# Substitutions in a minibinder against a ribonuclease H domain

The target was the ribonuclease H domain from Macleaya cordata.

Target sequence: MGSLICCDGAARGNPGQAGAGIIIRDHNSSTLATIAMGLGICSNFTAEVVAILLGIEWAVENHKVNIWVVSNSMAAIKAFRDNKIPWFARNRWNSVKNLFQQMKFSHSFREVNFAADALAKQGSFLPSGQIISFNGRLETLAIENPEQIYYRLI

Starting binder sequence: EVSLKELMDIIIEVQEKGEKEIYPPDASFEEKQKKLVKLINKEFKKQGIKLKVTPQVLDELEQKSALEDQ

Here is the predicted structure of the unmutated complex.
């Protein structure tokens, strides 16, 4: 059974203060997790690509090998679908791209992806690198600060 | 004249060859982008390509490349 990964990026300006938002659901539409992350200053396109990458990396960390990624950004969806990954995501994508049994990428309209959009907007108000996440199984929230996360987002 | 595919092939090669310079452990996205742009412009000048890349141009090239049909 697969996991549905809905991703969105938002920037206040282009470039502007940006965030990534991801919501993951199981085959019964139950929420497995949500993620909101501050991205600092970047373009809308960069935010959209990073949001997809974060969703995919979540799936790897949570042993989900059958995933369906959804985004309202056609450029970001095609980048992953056609393996035309932007410079800032290329190495991270190469690390994970062969770890899946099934991986599907679909474009959706914003109206269908409203939860991910809300999370991305929330993320745009977070300091760069800060993550607020929800674990649906444990029903717990976690806040990870940039100094507790050694790596840079991009 | 140079095609979008040719430009992107050069950019990818520049990134691969310059990986250590572009990705120091504590570099921000903006720092990585600035370093990559410098390396791209150096290589474009070396190859006689008259396009000068800025952060915005790089972003636009990546987006156009993603949207182009194969």
């Amino acid at each position: 059974m697969g996991s549905l990964i809905c991703c969105d990026g938002a920037a206040r300006g282009n470039p502007g203060q940006a965030g990534a938002g991801i919501i993951i659901r199981d085959h019964n539409s139950s929420t497995l997790a949500t993620i909101a992350m501050g991205l600092g200053i970047c373009s809308n396109f960069t935010a959209e690509v990073v949001a997809i990458l974060l969703g995919i990396e979540w799936a790897v960390e949570n042993h989900k090998v059958n995933i369906w990624v959804v985004s309202n950004s056609m450029a970001a969806i095609k980048a992953f679908r056609d393996n035309k990954i932007p410079w800032f995501a290329r190495n991270r994508w190469n690390s994970v791209k062969n770890l899946f049994q099934q991986m599907k990428f679909s474009h959706s309209f914003r109206e269908v992806n409203f939860a991910a959009d809300a999370l991305a907007k929330q993320g745009s108000f977070l300091p760069s690198g800060q993550i607020i996440s929800f674990n649906g199984r444990l029903e717990t929230l976690a806040i990870e600060n940039p100094e507790q996360i050694y790596y840079r987002l991009i | 004249e140079v095609s979008l595919k040719e430009l992107m092939d050069i950019i990818i090669e520049v990134q691969e060859k310059g990986e250590k310079e572009i990705y120091p452990p504590d570099a921000s996205f903006e720092e990585k982008q600035k370093k990559l742009v410098k390396l791209i412009n150096k290589e474009f000048k070396k190859q006689g390509i008259k396009l000068k890349v800025t952060p915005q141009v790089l972003d636009e090239l990546e987006q156009k490349s993603a949207l182009e049909d194969q």

All structures and binding effects were predicted by computation, and none was measured experimentally.

## Ala66Glu + Leu67Ile

The Ala66Glu + Leu67Ile mutant was far inferior by the score to the starting binder, which remained the parent sequence. In the binder's third helix, Ala66 had rested against target Ala79, and Leu67 against target Met74 and Ala75. The mutant could not be placed reliably on the target. A charged glutamate probably suited this nonpolar patch poorly, although the β-branched isoleucine may also have disturbed the helix.

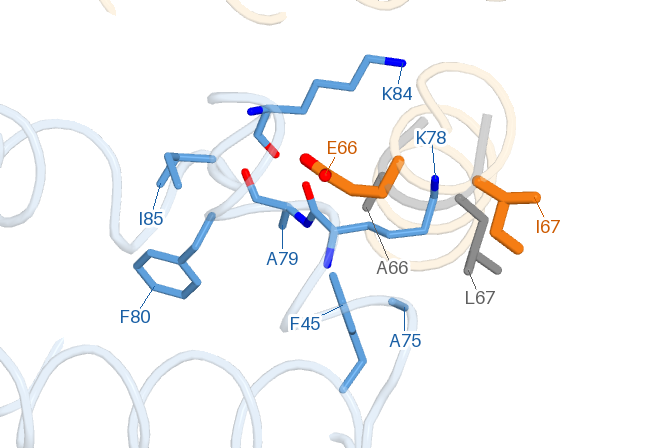
Ala66Glu + Leu67Ile laid onto the parent's pose near target Ala75, Lys78 and Ala79, with old side chains gray, new ones orange and target residues blue. The close-ups each come from a single predicted structure, whose polar contacts are dashed; the description keeps to bonds found in a majority of the models.

## Ser28Trp + Leu58Phe + Glu62Leu

Ser28Trp + Leu58Phe + Glu62Leu was far inferior to the parent sequence. Binder Glu62, in the third helix, had touched target Pro86 and Trp87, hydrogen-bonded to the Trp87 backbone and formed a salt bridge with target Arg90. Binder Leu58 had also met Trp87, while loop residue Ser28 had no regular partner. No dependable complex emerged. Leucine cannot supply glutamate's polar bonds, but the added aromatic bulk may have contributed too.

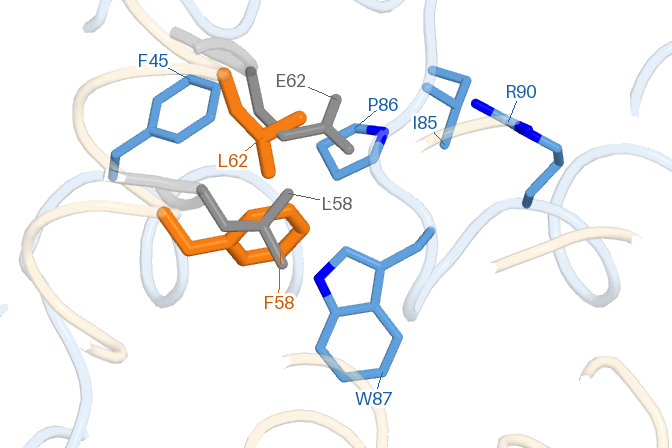
Glu62Leu and Leu58Phe beside target Pro86, Trp87 and Arg90.

## Ala27Leu + Leu36His

By the score, Ala27Leu + Leu36His was greatly inferior. Binder loop position 27 made no lasting contact in either form. In the second helix, His36 lay against target Trp87 as leucine had, but binder Gln15 and Tyr23 lost their hydrogen bonds to the Trp87 backbone, and Tyr23 lost its packing there. New bonds to target Thr46 and Lys78 did not compensate. The polar imidazole may have unsettled the pocket around the tryptophan.

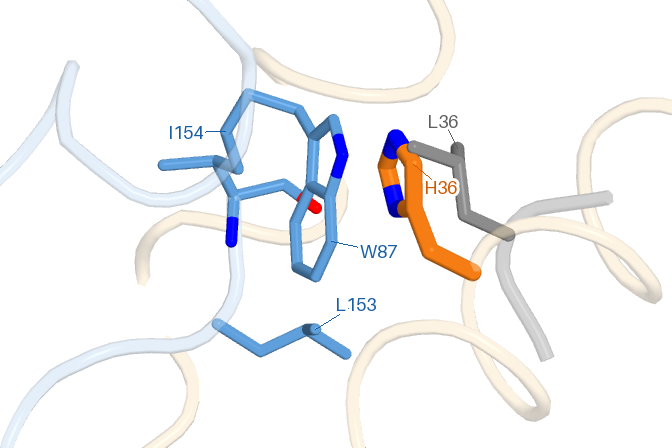
Leu36His with target Trp87, Leu153 and Ile154.

## Lys32Met + Glu62Tyr

Pairing the substitutions Lys32Met + Glu62Tyr gave a far inferior mutant. Binder Lys32, in the second helix, had lain against target Trp87 and Ile154. The new contacts were unknown because the modelled arrangement was too uncertain. Tyrosine at binder position 62 removed the charge that had paired with target Arg90, a plausible cost that could not be separated from that of Met32.

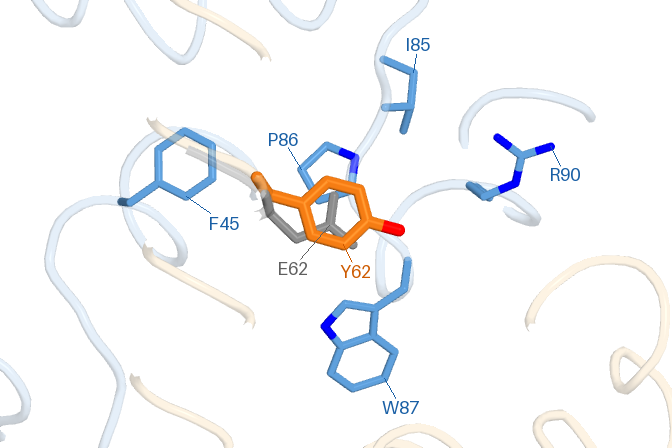
Glu62Tyr near target Pro86, Trp87 and Arg90.

## Gln63Met + Glu68Tyr

Gln63Met + Glu68Tyr proved inferior by a wide margin. In the binder's third helix, Met63 kept glutamine's contacts with target Phe45 and Ala75. In the tail, however, Tyr68 only grazed target Lys84, to which the Glu68 backbone had been hydrogen-bonded. Binder Asp69 lost its salt bridge to target Lys78, and binder Gln70 left Lys84. A loosened tail probably outweighed the bond gained between binder Asp59 and target Thr46.

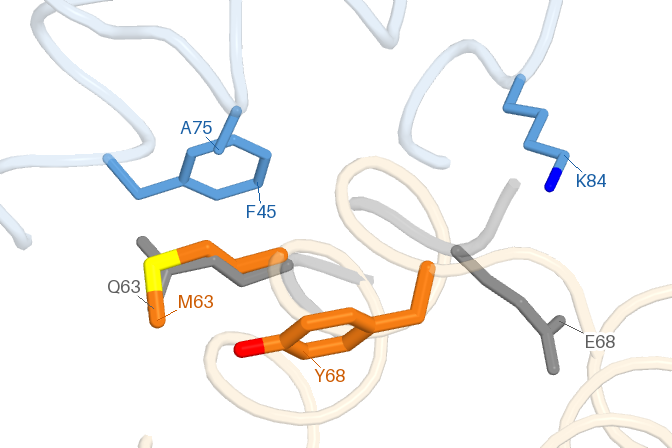
Gln63Met + Glu68Tyr with target Phe45, Ala75 and Lys84.

## Ala27Trp + Glu62Trp

The score rated Ala27Trp + Glu62Trp inferior to the parent sequence. Binder position 27 still had no consistent partner. Trp62 covered target Ile85, Pro86 and Trp87 and bonded to the Lys84 backbone, but gave up glutamate's polar links to Trp87 and Arg90. Binder Gln15 and Tyr23 also lost hydrogen bonds in that region, although binder Glu16 gained a salt bridge to Arg90. Broader packing apparently could not replace the polar network.

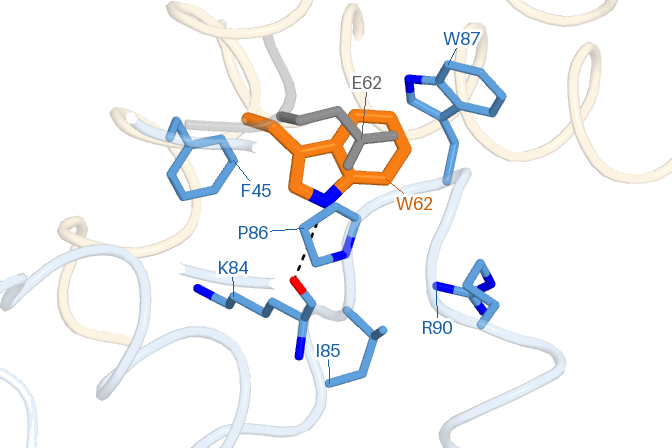
Glu62Trp among target Lys84, Ile85, Pro86, Trp87 and Arg90.

## Leu36Val + Gln70Asn

The Leu36Val + Gln70Asn mutant was superior by the score and became the parent sequence. Binder Val36 maintained contact with target Trp87 through a smaller, still nonpolar side chain. At the binder's C-terminus, Asn70 hydrogen-bonded to target Lys84, which glutamine had simply leaned against. Binder Gln15 lost its bond to the Trp87 backbone. Either the new tail bond or an easier fit around the tryptophan could have explained the gain.

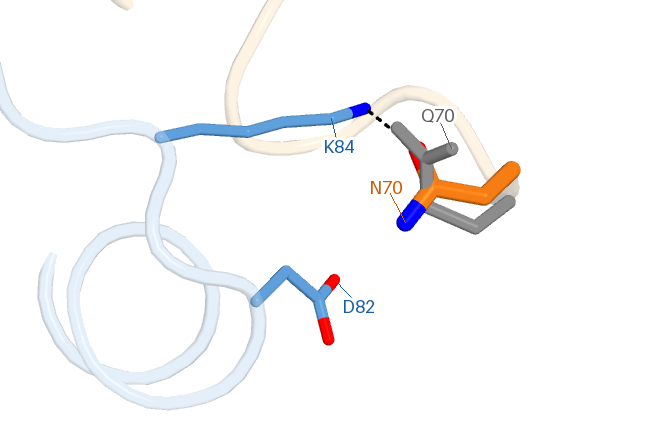
Gln70Asn beside target Asp82 and Lys84.

## Ser28Thr + Val36Tyr

Against the new parent sequence, Ser28Thr + Val36Tyr was inferior. Binder Thr28, like serine, had no stable target contact, and Tyr36 still touched target Trp87. Binder Gln15 regained its bond to the Trp87 backbone, and binder Glu30 reached target Ile41. These contacts did not explain the decline, though tyrosine may have been too bulky for the site.

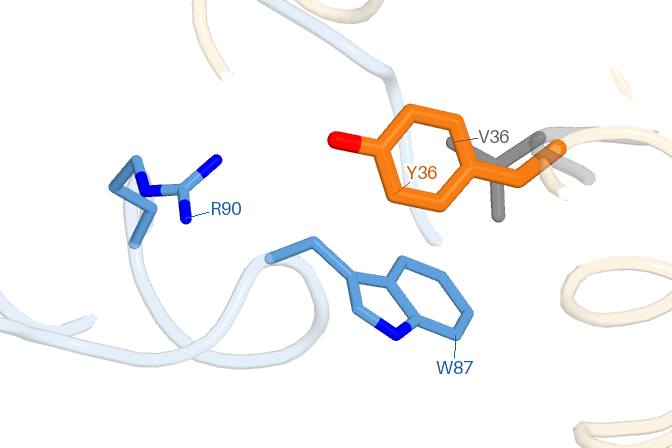
Val36Tyr with target Trp87 and Arg90.

## Gln15Asp + Val36Phe

Gln15Asp + Val36Phe also came out inferior by the score. In the binder's first helix, Asp15 formed a salt bridge with target Arg90 in place of glutamine's hydrogen bond, but no longer reached target Trp87. Binder Phe36 retained contact with Trp87, whereas binder Glu62 stopped packing against it. Target Ile154 lost its contact with binder Phe29 and its backbone bond to binder Lys32. A ring at position 36 may again have crowded the pocket, although the shorter Asp15 was another possible cause.

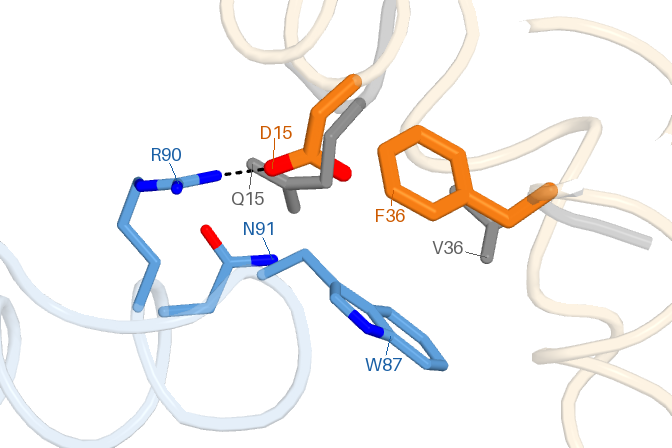
Gln15Asp + Val36Phe near target Trp87, Arg90 and Asn91.

## Glu19Gln + Phe29Ile

With Glu19Gln + Phe29Ile, the binder was far inferior to the parent sequence. Phe29, in its second helix, had spanned target Cys42, Thr46, Trp87, Phe88 and Ile154. Glu19, in its first helix, had touched and hydrogen-bonded to target Asn91. No trustworthy binding geometry was obtained. Since glutamine can still form hydrogen bonds, loss of the broad aromatic ring seemed the likelier cause.

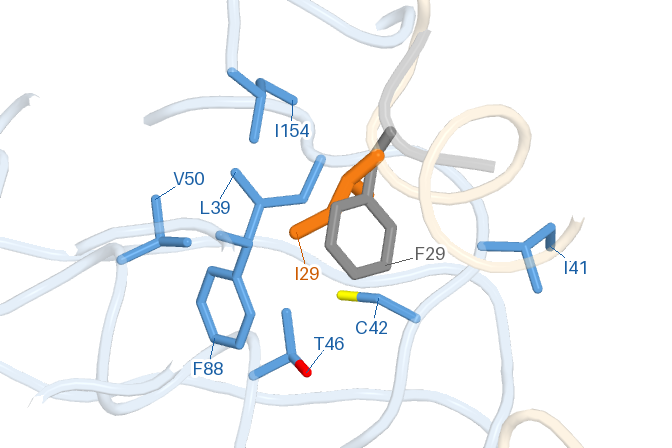
Phe29Ile among target Cys42, Thr46, Phe88 and Ile154.

## Glu16Gln + Lys32Phe + Asn70Ala

The triple mutant Glu16Gln + Lys32Phe + Asn70Ala was greatly inferior by the score. Binder Glu16 had lacked a steady partner, but Lys32 had contacted target Trp87 and bonded to the target Ile154 backbone, and Asn70 had bonded to target Lys84. The mutant's placement was unresolved. Neither a phenylalanine nor an alanine side chain can form hydrogen bonds, which may have mattered at either site.

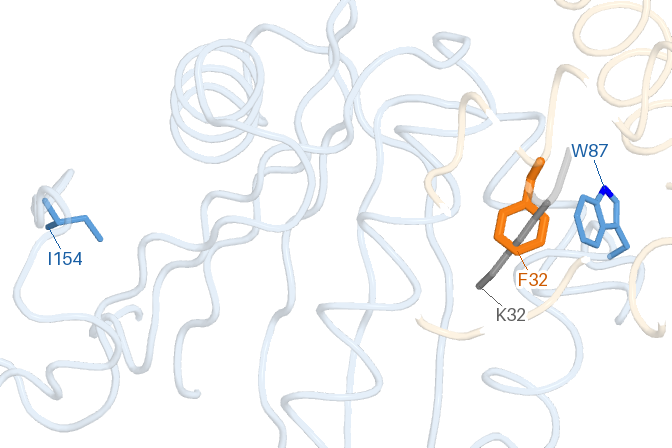
Lys32Phe beside target Trp87 and Ile154.

## Ser28Thr + Gln63Lys + Ser65Tyr

Ser28Thr + Gln63Lys + Ser65Tyr was superior by the score, and all three substitutions entered the parent sequence. Binder Lys63 touched target Phe45 and Ala75, whereas the preceding parent's glutamine had reached only Phe45. Binder Tyr65 kept its backbone bond to target Lys84 and added packing against that lysine. Binder Thr28 remained without a partner, while Asp59 and the Leu67 backbone gained bonds to target Thr46 and Lys78, respectively. Lysine's methylene chain and tyrosine's ring both offer nonpolar surface, and together they may have seated the third helix more snugly.

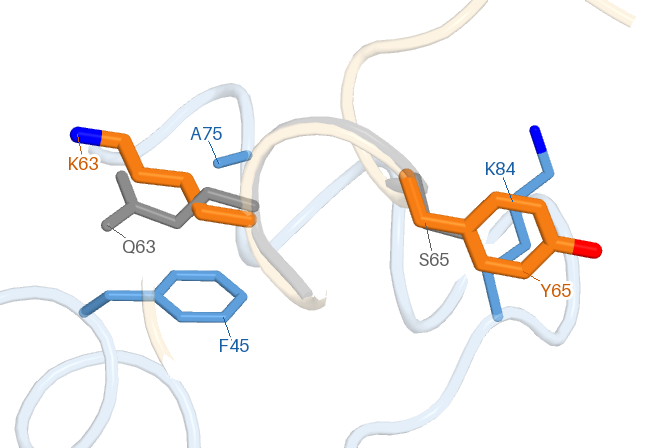
Gln63Lys and Ser65Tyr with target Phe45, Ala75 and Lys84.

## Asp26Leu + Phe29Val + Tyr65Lys

Relative to this parent, Asp26Leu + Phe29Val + Tyr65Lys was far inferior. Binder Val29 touched target Thr46, Val50 and Phe88, but missed Cys42, Trp87 and Ile154, which phenylalanine had reached. Binder Lys65 kept the backbone bond to target Lys84, lost the ring's packing and brought positive charge near target Arg90. Binder position 26 had no lasting contact. Despite some new contacts elsewhere, binder Gln15, Tyr23 and Gln33 lost links to Arg90 or Trp87. Both underfilling and charge repulsion were plausible costs.

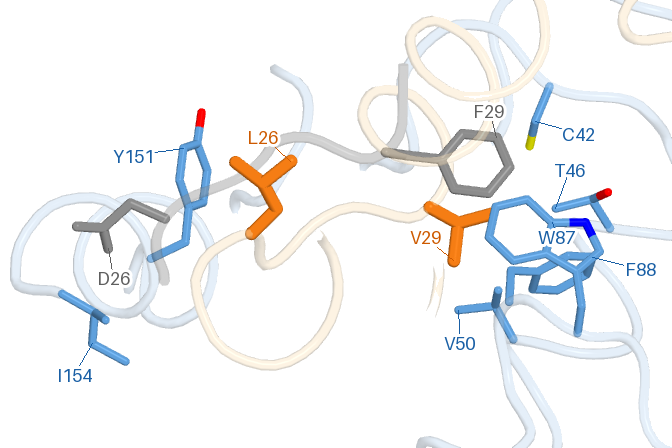
Phe29Val and Asp26Leu near target Thr46, Val50, Trp87, Phe88 and Tyr151.

## Tyr23Phe + Glu68Ser

By the score, Tyr23Phe + Glu68Ser was superior, and it replaced the parent sequence. Without the hydroxyl, binder loop residue 23 no longer bonded to the target Trp87 backbone, but its ring now met target Phe88 as well as Trp87. Binder Ser68 preserved the backbone bond to target Lys84 and added one through its side chain. The binder's Leu67 backbone lost its bond to target Lys78. Fuller aromatic packing, a better attached tail or both may have helped.

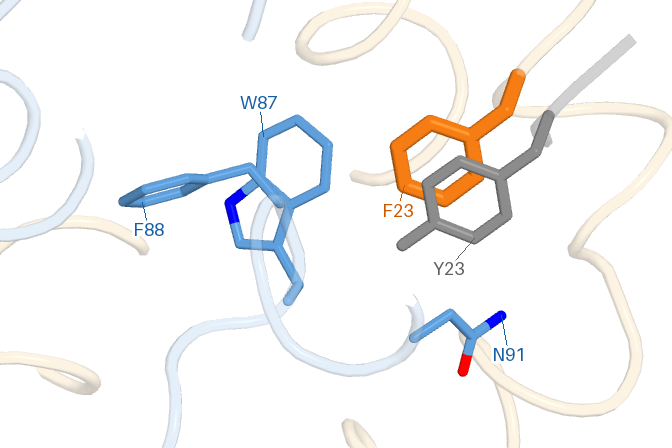
Tyr23Phe beside target Trp87, Phe88 and Asn91.

## Phe23Leu + Asp59Thr + Asp69Leu

The Phe23Leu + Asp59Thr + Asp69Leu mutant was inferior by a large margin. Binder Leu23 failed to hold the contacts with target Trp87 and Phe88. In the third helix, Thr59 exchanged aspartate's hydrogen bonds to target Ser43 and Thr46 for contact with target Phe45. In the tail, Leu69 merely brushed target Lys84, and the salt bridge to target Lys78 was gone. Each substitution removed an interaction, so none could be singled out.

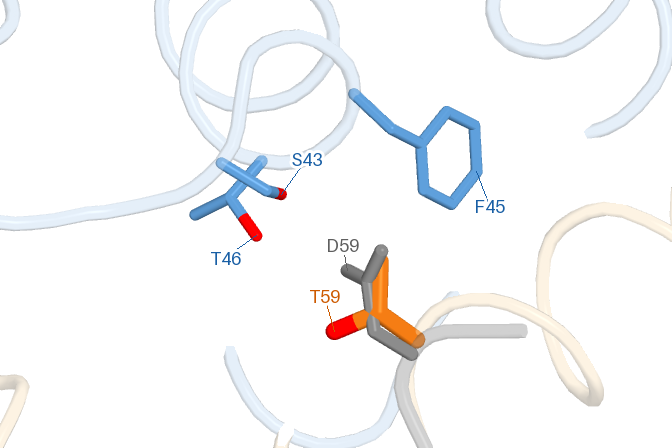
Asp59Thr with target Ser43, Phe45 and Thr46.

## Ile22Leu + Phe29Ser + Glu62Asp

Ile22Leu + Phe29Ser + Glu62Asp yielded a far inferior mutant. Binder position 22, in the first helix, lost contact with target Trp87, and Ser29 retained only target Ile154 from phenylalanine's broad patch. Binder Asp62 touched target Pro86 but no longer packed against or bonded to Trp87. Binder Glu19, Phe23 and Gln33 also lost packing. The shorter side chains at 29 and 62 probably lacked the necessary reach, even though aspartate preserved the charge.

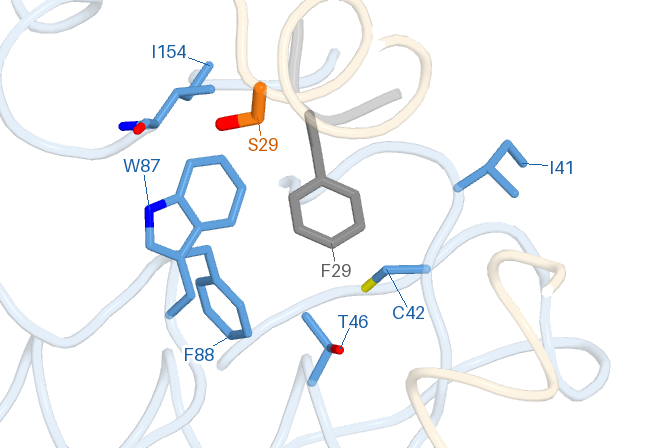
Phe29Ser among target Cys42, Thr46, Trp87, Phe88 and Ile154.

## Asp26Gly + Ala27Leu

Asp26Gly + Ala27Leu was inferior to the parent sequence by the score. Binder Asp26 had made only glancing contact with target Tyr150, and neither new loop residue engaged the target consistently. Nevertheless, binder Glu19 parted from target Asn91, and binder Ile22 from target Trp87. An altered loop shape may have shifted the neighbouring first helix.

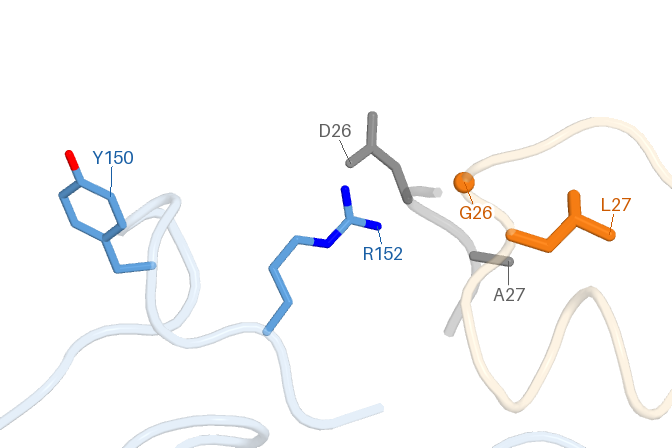
Asp26Gly + Ala27Leu near target Tyr150 and Arg152.

## The resulting design

The best design was the parent sequence established by Tyr23Phe + Glu68Ser. In all, it carried Tyr23Phe + Ser28Thr + Leu36Val + Gln63Lys + Ser65Tyr + Glu68Ser + Gln70Asn. It was far superior to the starting binder by the score, and its interface was predicted with confidence.

Final binder sequence: EVSLKELMDIIIEVQEKGEKEIFPPDATFEEKQKKVVKLINKEFKKQGIKLKVTPQVLDELEKKYALSDN

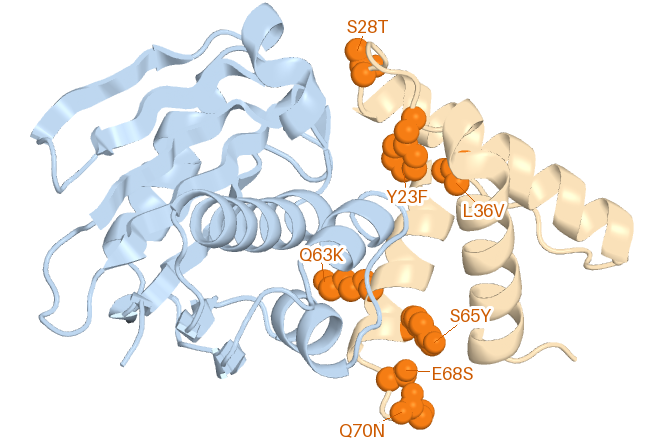
The whole final complex, with the target pale blue, the binder pale orange and side chains that differ from the start as orange spheres.

## What the predictions favored for this target

The predictions favored a binder that enclosed target Trp87, using positions 15, 22, 23, 29, 32, 33, 36, 58 and 62. Phenylalanine suited binder positions 23 and 29, where it also reached target Phe88, and a compact aliphatic side chain suited position 36. Glutamate at binder position 62 appeared to combine the needed length and polarity, since every mutant replacing it was inferior, although each carried other substitutions.

Around this center, the favored design paired binder Gln15 with target Arg90, Glu19 with target Asn91, and Asp59 with target Ser43 and Thr46. Binder Lys63, Ala66 and Leu67 presented nonpolar surface to target Phe45, Met74, Ala75 and Ala79. Binder Tyr65 and the small, polar Ser68 held target Lys84, while the acidic Asp69 complemented target Lys78.

With the caution that no substitution was tested alone, the predictions argued against shrinking binder Phe29, putting a ring at position 36, making position 32 nonpolar, charging position 66, or giving up the acidic side chains at 59, 62 and 69.